Varying a minibinder against a Bacteroidia ATPase

The target is a histidine kinase-, DNA gyrase B-, and HSP90-like ATPase from Bacteroidia.

Target sequence, possibly one domain of the protein: MVDIRMGFNLEEWYAHKLQGDVILKHVGSISPEMITHALDAVETHSQFKHQRLQTRKKLYNVFVECMQNLYHHVDPPPADLSVEGTSNFGIVIVVQDGSFFRITTGNFINRSKVSFIKDRIEQLNSLSDEEVRLLYRDILGNESISEKGGGGLGMLDIVRKTGNKLEYFLYPYDEEHVFFSLDVYIS

Starting minibinder: MTEAEKEARKKELRKEIRALTRVYKALKRYMDIYGPDEDMGRLFRRFANSLMNYIKAKNAEIDAL

Co-folded model of the target and the binder:
Amino acid sequence: MVDIRMGFNLEEWYAHKLQGDVILKHVGSISPEMITHALDAVETHSQFKHQRLQTRKKLYNVFVECMQNLYHHVDPPPADLSVEGTSNFGIVIVVQDGSFFRITTGNFINRSKVSFIKDRIEQLNSLSDEEVRLLYRDILGNESISEKGGGGLGMLDIVRKTGNKLEYFLYPYDEEHVFFSLDVYIS
Amino acid sequence: MTEAEKEARKKELRKEIRALTRVYKALKRYMDIYGPDEDMGRLFRRFANSLMNYIKAKNAEIDAL
Repeated sequence: MVDIRMGFNLEEWYAHKLQGDVILKHVGSISPEMITHALDAVETHSQFKHQRLQTRKKLYNVFVECMQNLYHHVDPPPADLSVEGTSNFGIVIVVQDGSFFRITTGNFINRSKVSFIKDRIEQLNSLSDEEVRLLYRDILGNESISEKGGGGLGMLDIVRKTGNKLEYFLYPYDEEHVFFSLDVYIS
Repeated sequence: MTEAEKEARKKELRKEIRALTRVYKALKRYMDIYGPDEDMGRLFRRFANSLMNYIKAKNAEIDAL
């Protein structure tokens, strides 16, 4: 008999993402208290403080975009991971690996949103640096759009600031939930 | 809701407001460290506005209890 369990294991994923020099790790509710702690932990960490100002500024920008996305735009987690019915479950990891930093986020999304998120990220990843800059200026120039869809503007700004494609993974978790993993590299 | 339950809820809401205010102050502190520019200003305004909306909603709930 062959065991064909091909399912995603969140604990194994988490352990894998902790490889490197860990600056911040969080699993659980995304709360104002957690956000304040995370901002302070990253800013005061010796590995971060040793960086050039431009790198620290870039890292700060990207990290805050990630935190804002988790705080405002995540779907409720599966019931076995829900605390008091909260909707803001997320995972945040910041590591230094040699000359670069990696910010990893994880959150659950409803299966109905998978195509939208995949199409959006693949669109962003298909853009040249020039196209990214032009799209960003177009969105910023349209006042009625600039505060819409935080995920769209946030991810676009991450690509613009880093010059890197978004590395993402979509892991089926159960019939209704997919675990969305995003890696962002800063150097 | 009993008077005791109302007071417990108000206490929790005030705690949440203080926590949101600390996020706002942390964002502002880091702006001072990194200096203002167009990108930092936009980021601050977006996040700060959403925090203020949450604070306003929680104050409204306190007022209604």

Every structure and effect described here is a prediction, and none comes from measurement.

What does Y54E, in the binder's second helix, do? It is expected to enhance affinity. The starting design cannot be placed reliably on the target, so there are no old contacts to compare. The new Glu54 lies against the target's Tyr71 and hydrogen-bonds to it. A carboxylate is a good partner for a tyrosine hydroxyl, which may help settle the helix. Y54E is carried forward.

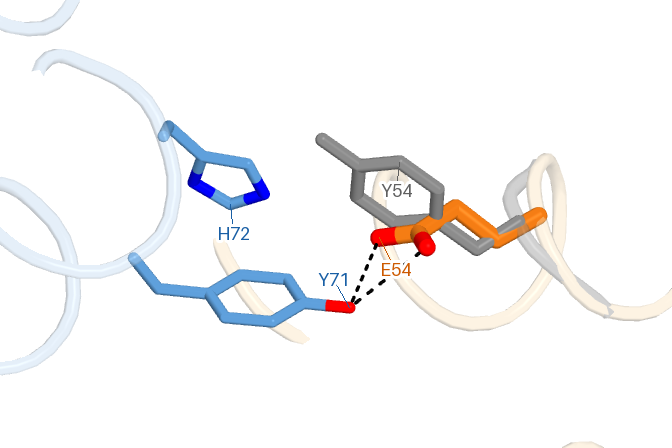
Y54E, with the old side chain in gray, the new one in orange and the target's Tyr71 and His72 in blue. The close-ups each come from a single predicted structure, whose polar contacts are dashed; some don't hold up in repeat predictions, and the text doesn't count them.

How does L43K, on the same helix, fare? The result is a predicted loss. Leu43 rests against the target's Asn61, Val64 and Glu65. Lysine hydrogen-bonds to Asn61 and forms salt bridges with the target's Glu65 and Asp157, but lets go of Val64. Elsewhere, binder Arg29 pairs with target Asp40. These attractions probably fail to repay the lost nonpolar contact and the cost of stripping water from a charge. Leu43 stays.

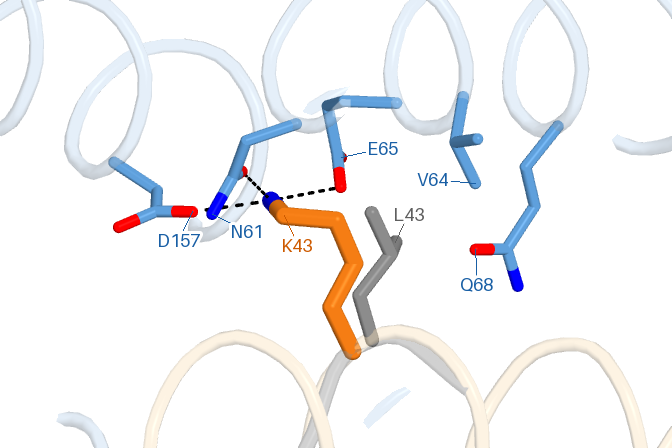
L43K among the target's Asn61, Val64, Glu65 and Asp157.

What about K15R and L27F together, both in the first helix? They are expected to reduce affinity sharply, and neither is kept. Lys15 has no consistent partner on the target, while Leu27 touches the target's Val64. After the replacements, the binder has no dependable placement. Crowding by the phenyl ring is a plausible cause, but this round does not separate the two changes.

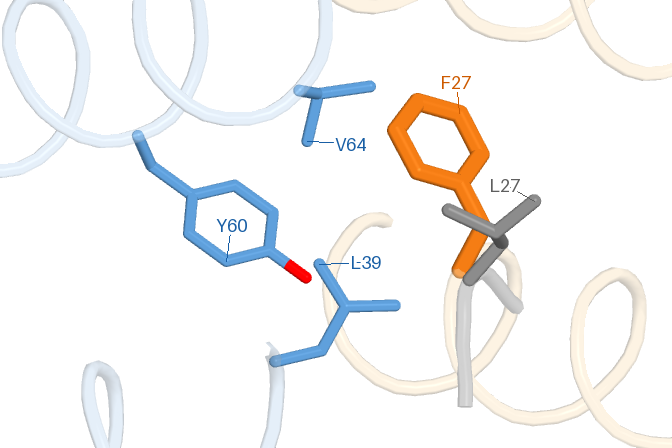
L27F beside the target's Leu39, Tyr60 and Val64.

What happens with V23W in the first helix? A large predicted loss follows. Val23 sits against the target's Pro32 and Ile35, and with tryptophan the binder's position becomes uncertain. Both side chains are hydrophobic, so the likely trouble is that a broad, rigid indole does not fit the space. The replacement is dropped.

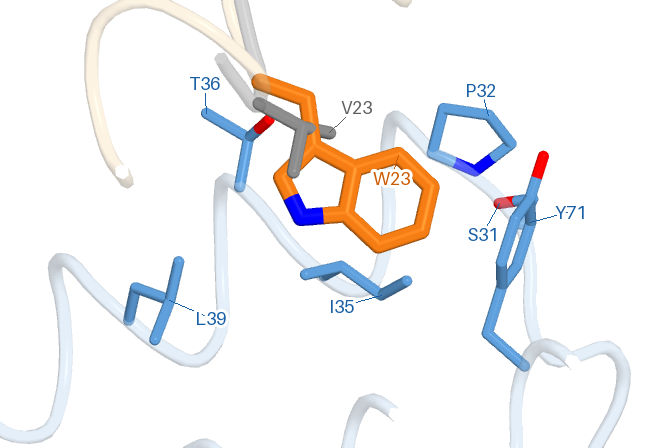
V23W, laid onto the earlier design's pose, near the target's Pro32, Ile35, Thr36 and Leu39.

What does F47Y, an added hydroxyl on the second helix, change? It is expected to reduce affinity greatly. Phe47 nestles against the target's Gln68, Tyr71 and His72, whereas the tyrosine variant yields no trustworthy arrangement of the complex. A hydroxyl takes up room and is costly to remove from water, and either could matter here. Phe47 remains.

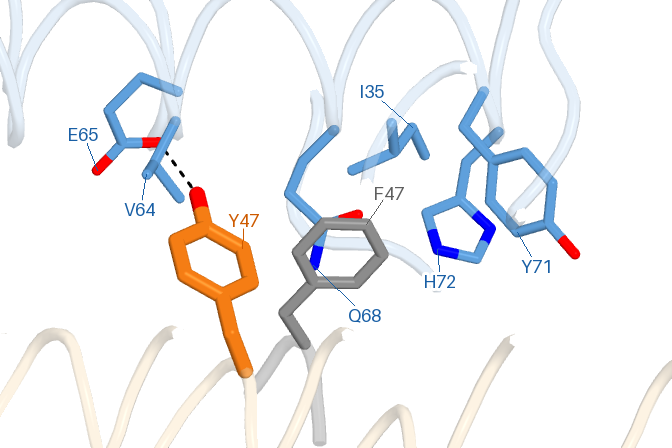
F47Y with the target's Gln68, Tyr71, His72 and neighboring residues.

How does the design respond to Y30A in the first helix? With a predicted gain. Tyr30 touches the target's Leu39, Glu43 and Tyr60 and hydrogen-bonds to the backbone of Leu39. Alanine keeps only the contact with Tyr60. Binder Tyr34 also loses a backbone hydrogen bond to target Lys57, and binder Asp39 loses contact with target Lys161. The contacts do not explain the gain, though the large ring may have been an awkward fit. Y30A joins Y54E in the best design so far.

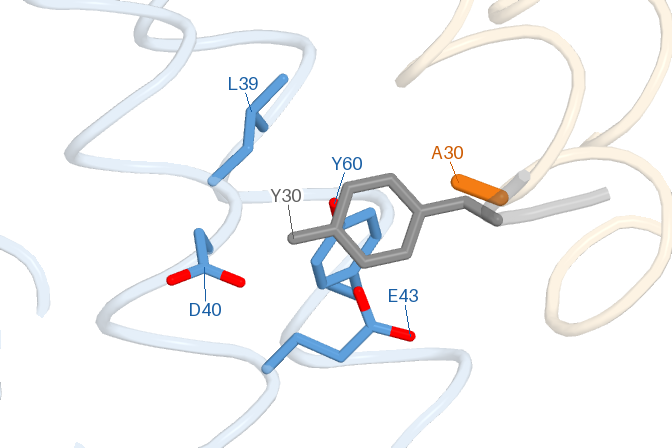
Y30A near the target's Leu39, Glu43 and Tyr60.

What comes of pairing A19N in the first helix with D39F in the second? The predicted loss is large. Ala19 touches the target's Glu33, and asparagine reaches its Pro32 as well. Asp39 forms a salt bridge with target Arg160, which phenylalanine trades for contact with the target's Tyr136, Ile139, Leu140, Leu153 and Asp157. Meanwhile, binder Asp37 pairs with target Arg160 and Lys161, and binder Arg22 meets target Thr36. The original salt bridge may be worth more than all this, or the polar Asn19 may sit poorly. Both replacements are discarded.

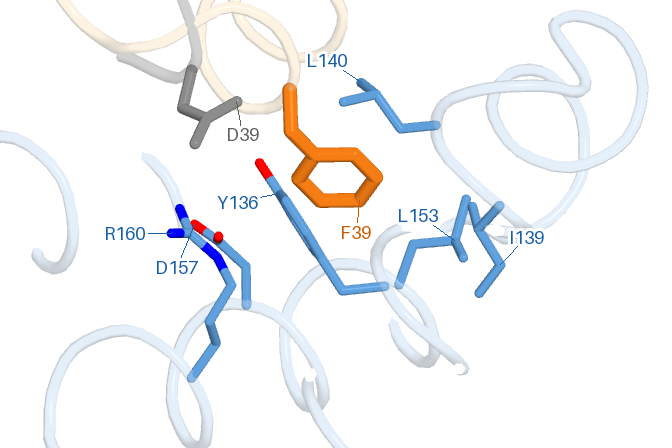
D39F among the target's Tyr136, Ile139, Leu140, Leu153, Asp157 and Arg160.

And Y34I, late in the first helix, with D39E? This pair is expected to reduce affinity and is set aside. Tyr34 hydrogen-bonds to the target's Glu43 and lies against that residue, Phe48, Arg56, Lys57 and Tyr60. Isoleucine retains only Lys57 and Tyr60. Since the binder's Glu39 preserves the salt bridge to target Arg160, losing the tyrosine seems the likelier cause, although it is not tested alone.

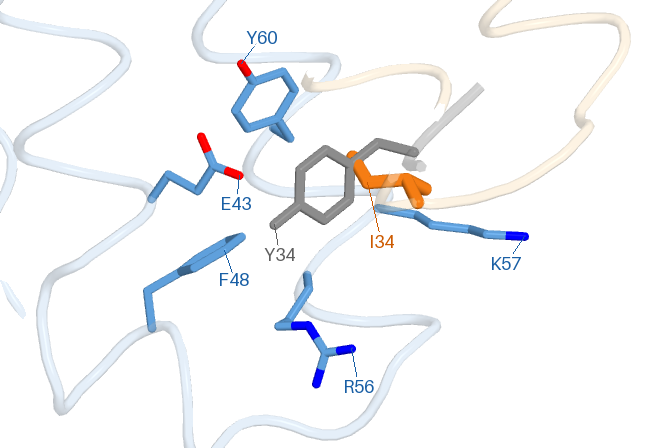
Y34I with the target's Glu43, Phe48, Arg56, Lys57 and Tyr60.

What if the first helix takes R29Y and Y34N? Predicted affinity falls steeply. Arg29 only grazes the target's Glu43, while Tyr34 bonds to it and covers the surrounding patch. The variant cannot be positioned with confidence. Asparagine, like isoleucine, lacks the ring and reach of tyrosine, which may account for the loss, but R29Y could contribute. Neither goes forward.

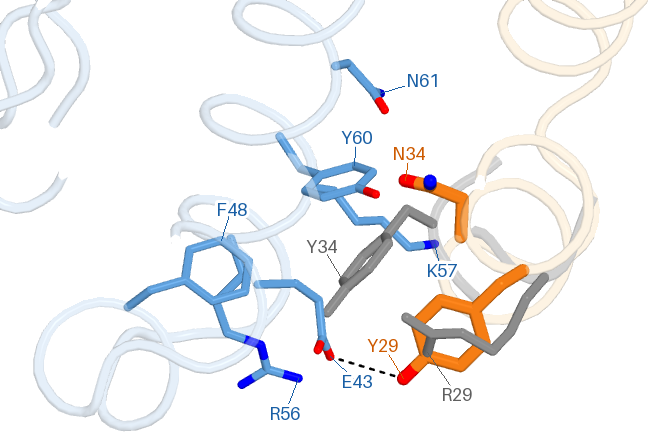
Y34N and R29Y near the target's Glu43, Phe48, Lys57 and Tyr60.

What is the effect of L20F in the first helix? It brings a predicted loss. Leu20 touches the target's Pro32, and phenylalanine extends to its Tyr71 too. The binder's Ala19, Val23 and Asp39 pick up contacts, but its Glu54 loses both its hydrogen bond and its packing with Tyr71. The new ring appears to displace a more useful partner, so Leu20 stays.

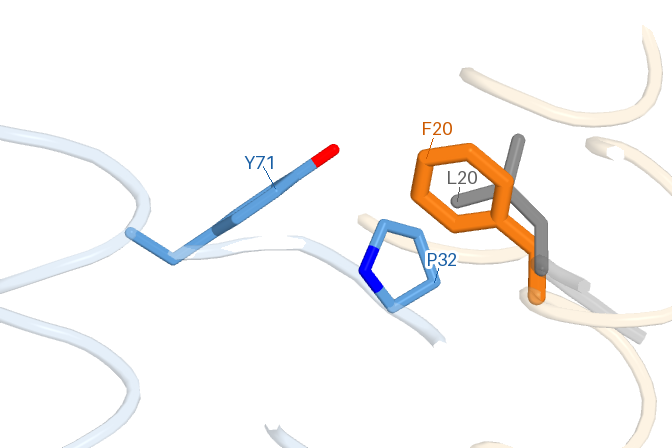
L20F with the target's Pro32 and Tyr71.

How do P36D, in the loop between the helices, and E54Q work together? Predicted affinity is about unchanged. Pro36 leans on the target's Lys57, which aspartate merely brushes. Gln54 keeps the hydrogen bond and packing that glutamate has with target Tyr71, while binder Leu27 loses touch with target Val64. The replacements could each be neutral or could offset one another. The best design so far stands.

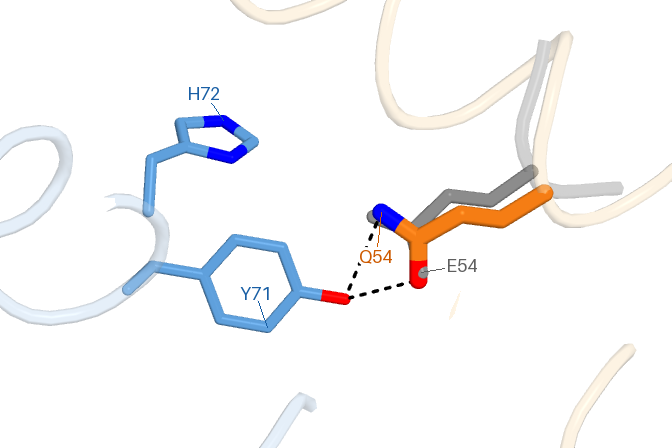
E54Q beside the target's Tyr71 and His72.

What does F47H do? It is expected to reduce affinity by a wide margin and is not retained. In the best design so far, Phe47 contacts the target's Gln68 and Tyr71. Histidine keeps Gln68 and hydrogen-bonds to target Glu65, but leaves Tyr71. New contacts from the binder's Ala19, Val23 and Ala26 do not rescue it. A smaller, more polar ring seems a poor substitute for phenylalanine against an aromatic neighbor.

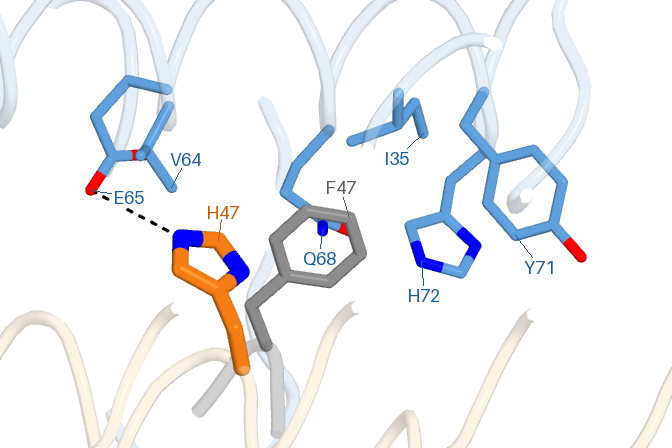
F47H among the target's Glu65, Gln68, Tyr71 and His72.

How does F47Y fare now that the binder carries Ala30? It is again a predicted loss, though a less severe one. This time the contacts can be read: Tyr47 lies against the target's Val64, Glu65 and Gln68 and hydrogen-bonds to Glu65, giving up the contact Phe47 has with target Tyr71. Both polar rings thus exchange Tyr71 for Glu65, which appears to be a poor trade. Phe47 is kept.

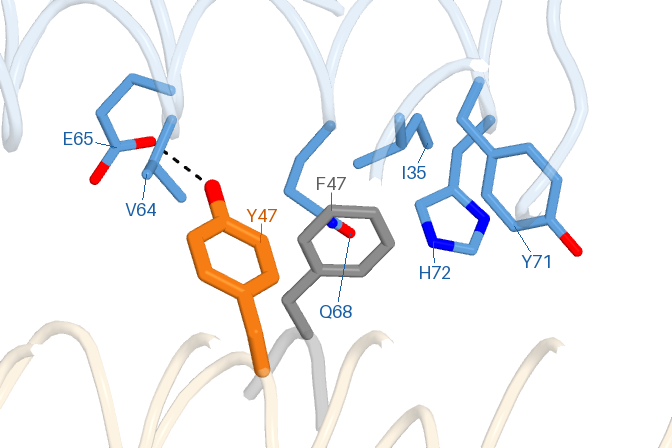
F47Y near the target's Val64, Glu65, Gln68 and Tyr71.

What about E54Q on its own? Alone, it is expected to reduce affinity. Glutamine and glutamate both touch and hydrogen-bond to the target's Tyr71, and binder Tyr34 even regains its backbone bond to target Lys57, so the contacts offer no clear reason. A charged acceptor may make the stronger bond, with P36D perhaps compensating in the earlier round. Glu54 stays.

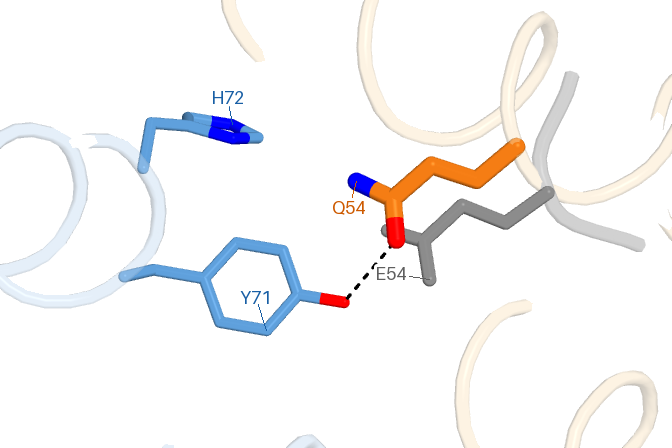
E54Q with the target's Tyr71 and His72.

What does V23L bring? A predicted gain, and it enters the best design so far. Leucine touches the same target residues as valine, Pro32 and Ile35, so new partners are not the explanation. It may fill the space more snugly without the bulk of tryptophan, and it generally suits a helix better than valine does.

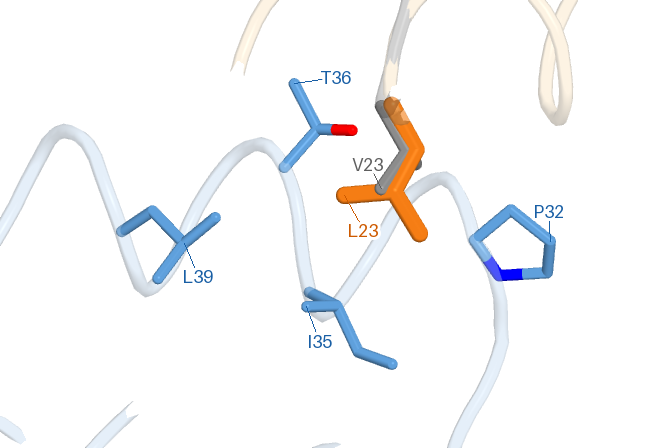
V23L beside the target's Pro32, Ile35, Thr36 and Leu39.

What happens when the second helix takes L43G and F44L? Together they are expected to enhance affinity, and both are kept. Leu43 contacts the target's Asn61, Val64 and Glu65, whereas glycine only skims its Glu65, Gln68 and Lys161. Next door, Phe44 has no lasting target contact, but Leu44 settles against the target's Tyr60, Asn61 and Val64. Binder Met40 gains packing and a backbone hydrogen bond with target Lys161, and binder Phe47 reaches target Ile35. Removing a side chain may let the helix sit closer while the new leucine takes over at Val64, but neither replacement can be credited alone.

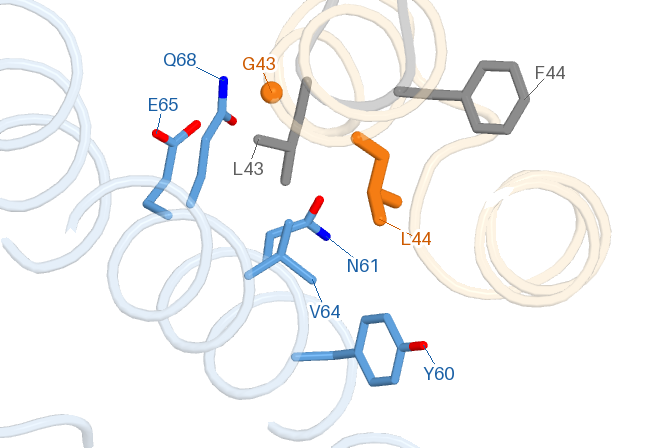
L43G and F44L with the target's Tyr60, Asn61, Val64, Glu65 and Gln68.

The best design overall combines V23L, Y30A, L43G, F44L and Y54E. It shows a large predicted gain over the start, and its interface is modelled with confidence.

Final sequence: MTEAEKEARKKELRKEIRALTRLYKALKRAMDIYGPDEDMGRGLRRFANSLMNEIKAKNAEIDAL

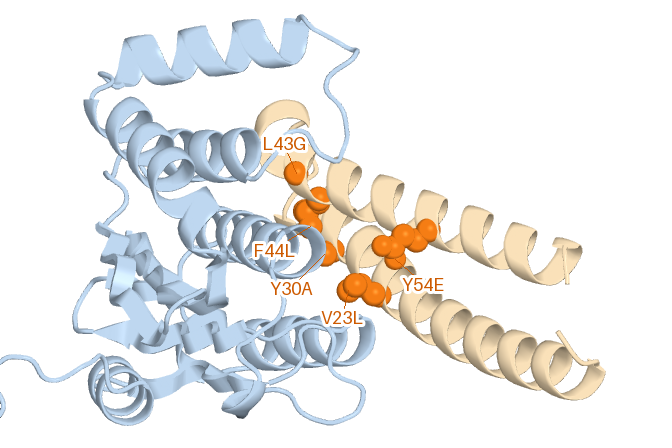
The final complex, with the target in pale blue, the binder in pale orange and the side chains that differ from the start as orange spheres.

For this target, the predictions favor moderately sized nonpolar side chains along the binder's first helix: Leu20 against target Pro32, Leu23 against target Pro32, Ile35 and Thr36, and a small Ala30 beside target Tyr60. They also appear to favor Tyr34, which hydrogen-bonds to the target's Glu43 and covers its Phe48, Arg56, Lys57 and Tyr60, though that position is only varied alongside others.

On the second helix, they favor the plain aromatic ring of Phe47 among the target's Ile35, Val64, Gln68, Tyr71 and His72, with the binder's Leu51 and acidic Glu54 also engaging Tyr71. Gly43 and Leu44 are preferred as a pair. In the final model, salt bridges join binder Asp39 to target Arg160 and binder Arg46 to target Glu65.

The predictions disfavor bulky rings at binder positions 20 and 23, and possibly 27 and 39, as well as lysine at 43, polar rings at 47 and replacements that pull Phe47 or Glu54 away from the target's Tyr71. Extra contacts often accompany a predicted loss here, so how well a side chain fits seems to matter more than how much it touches.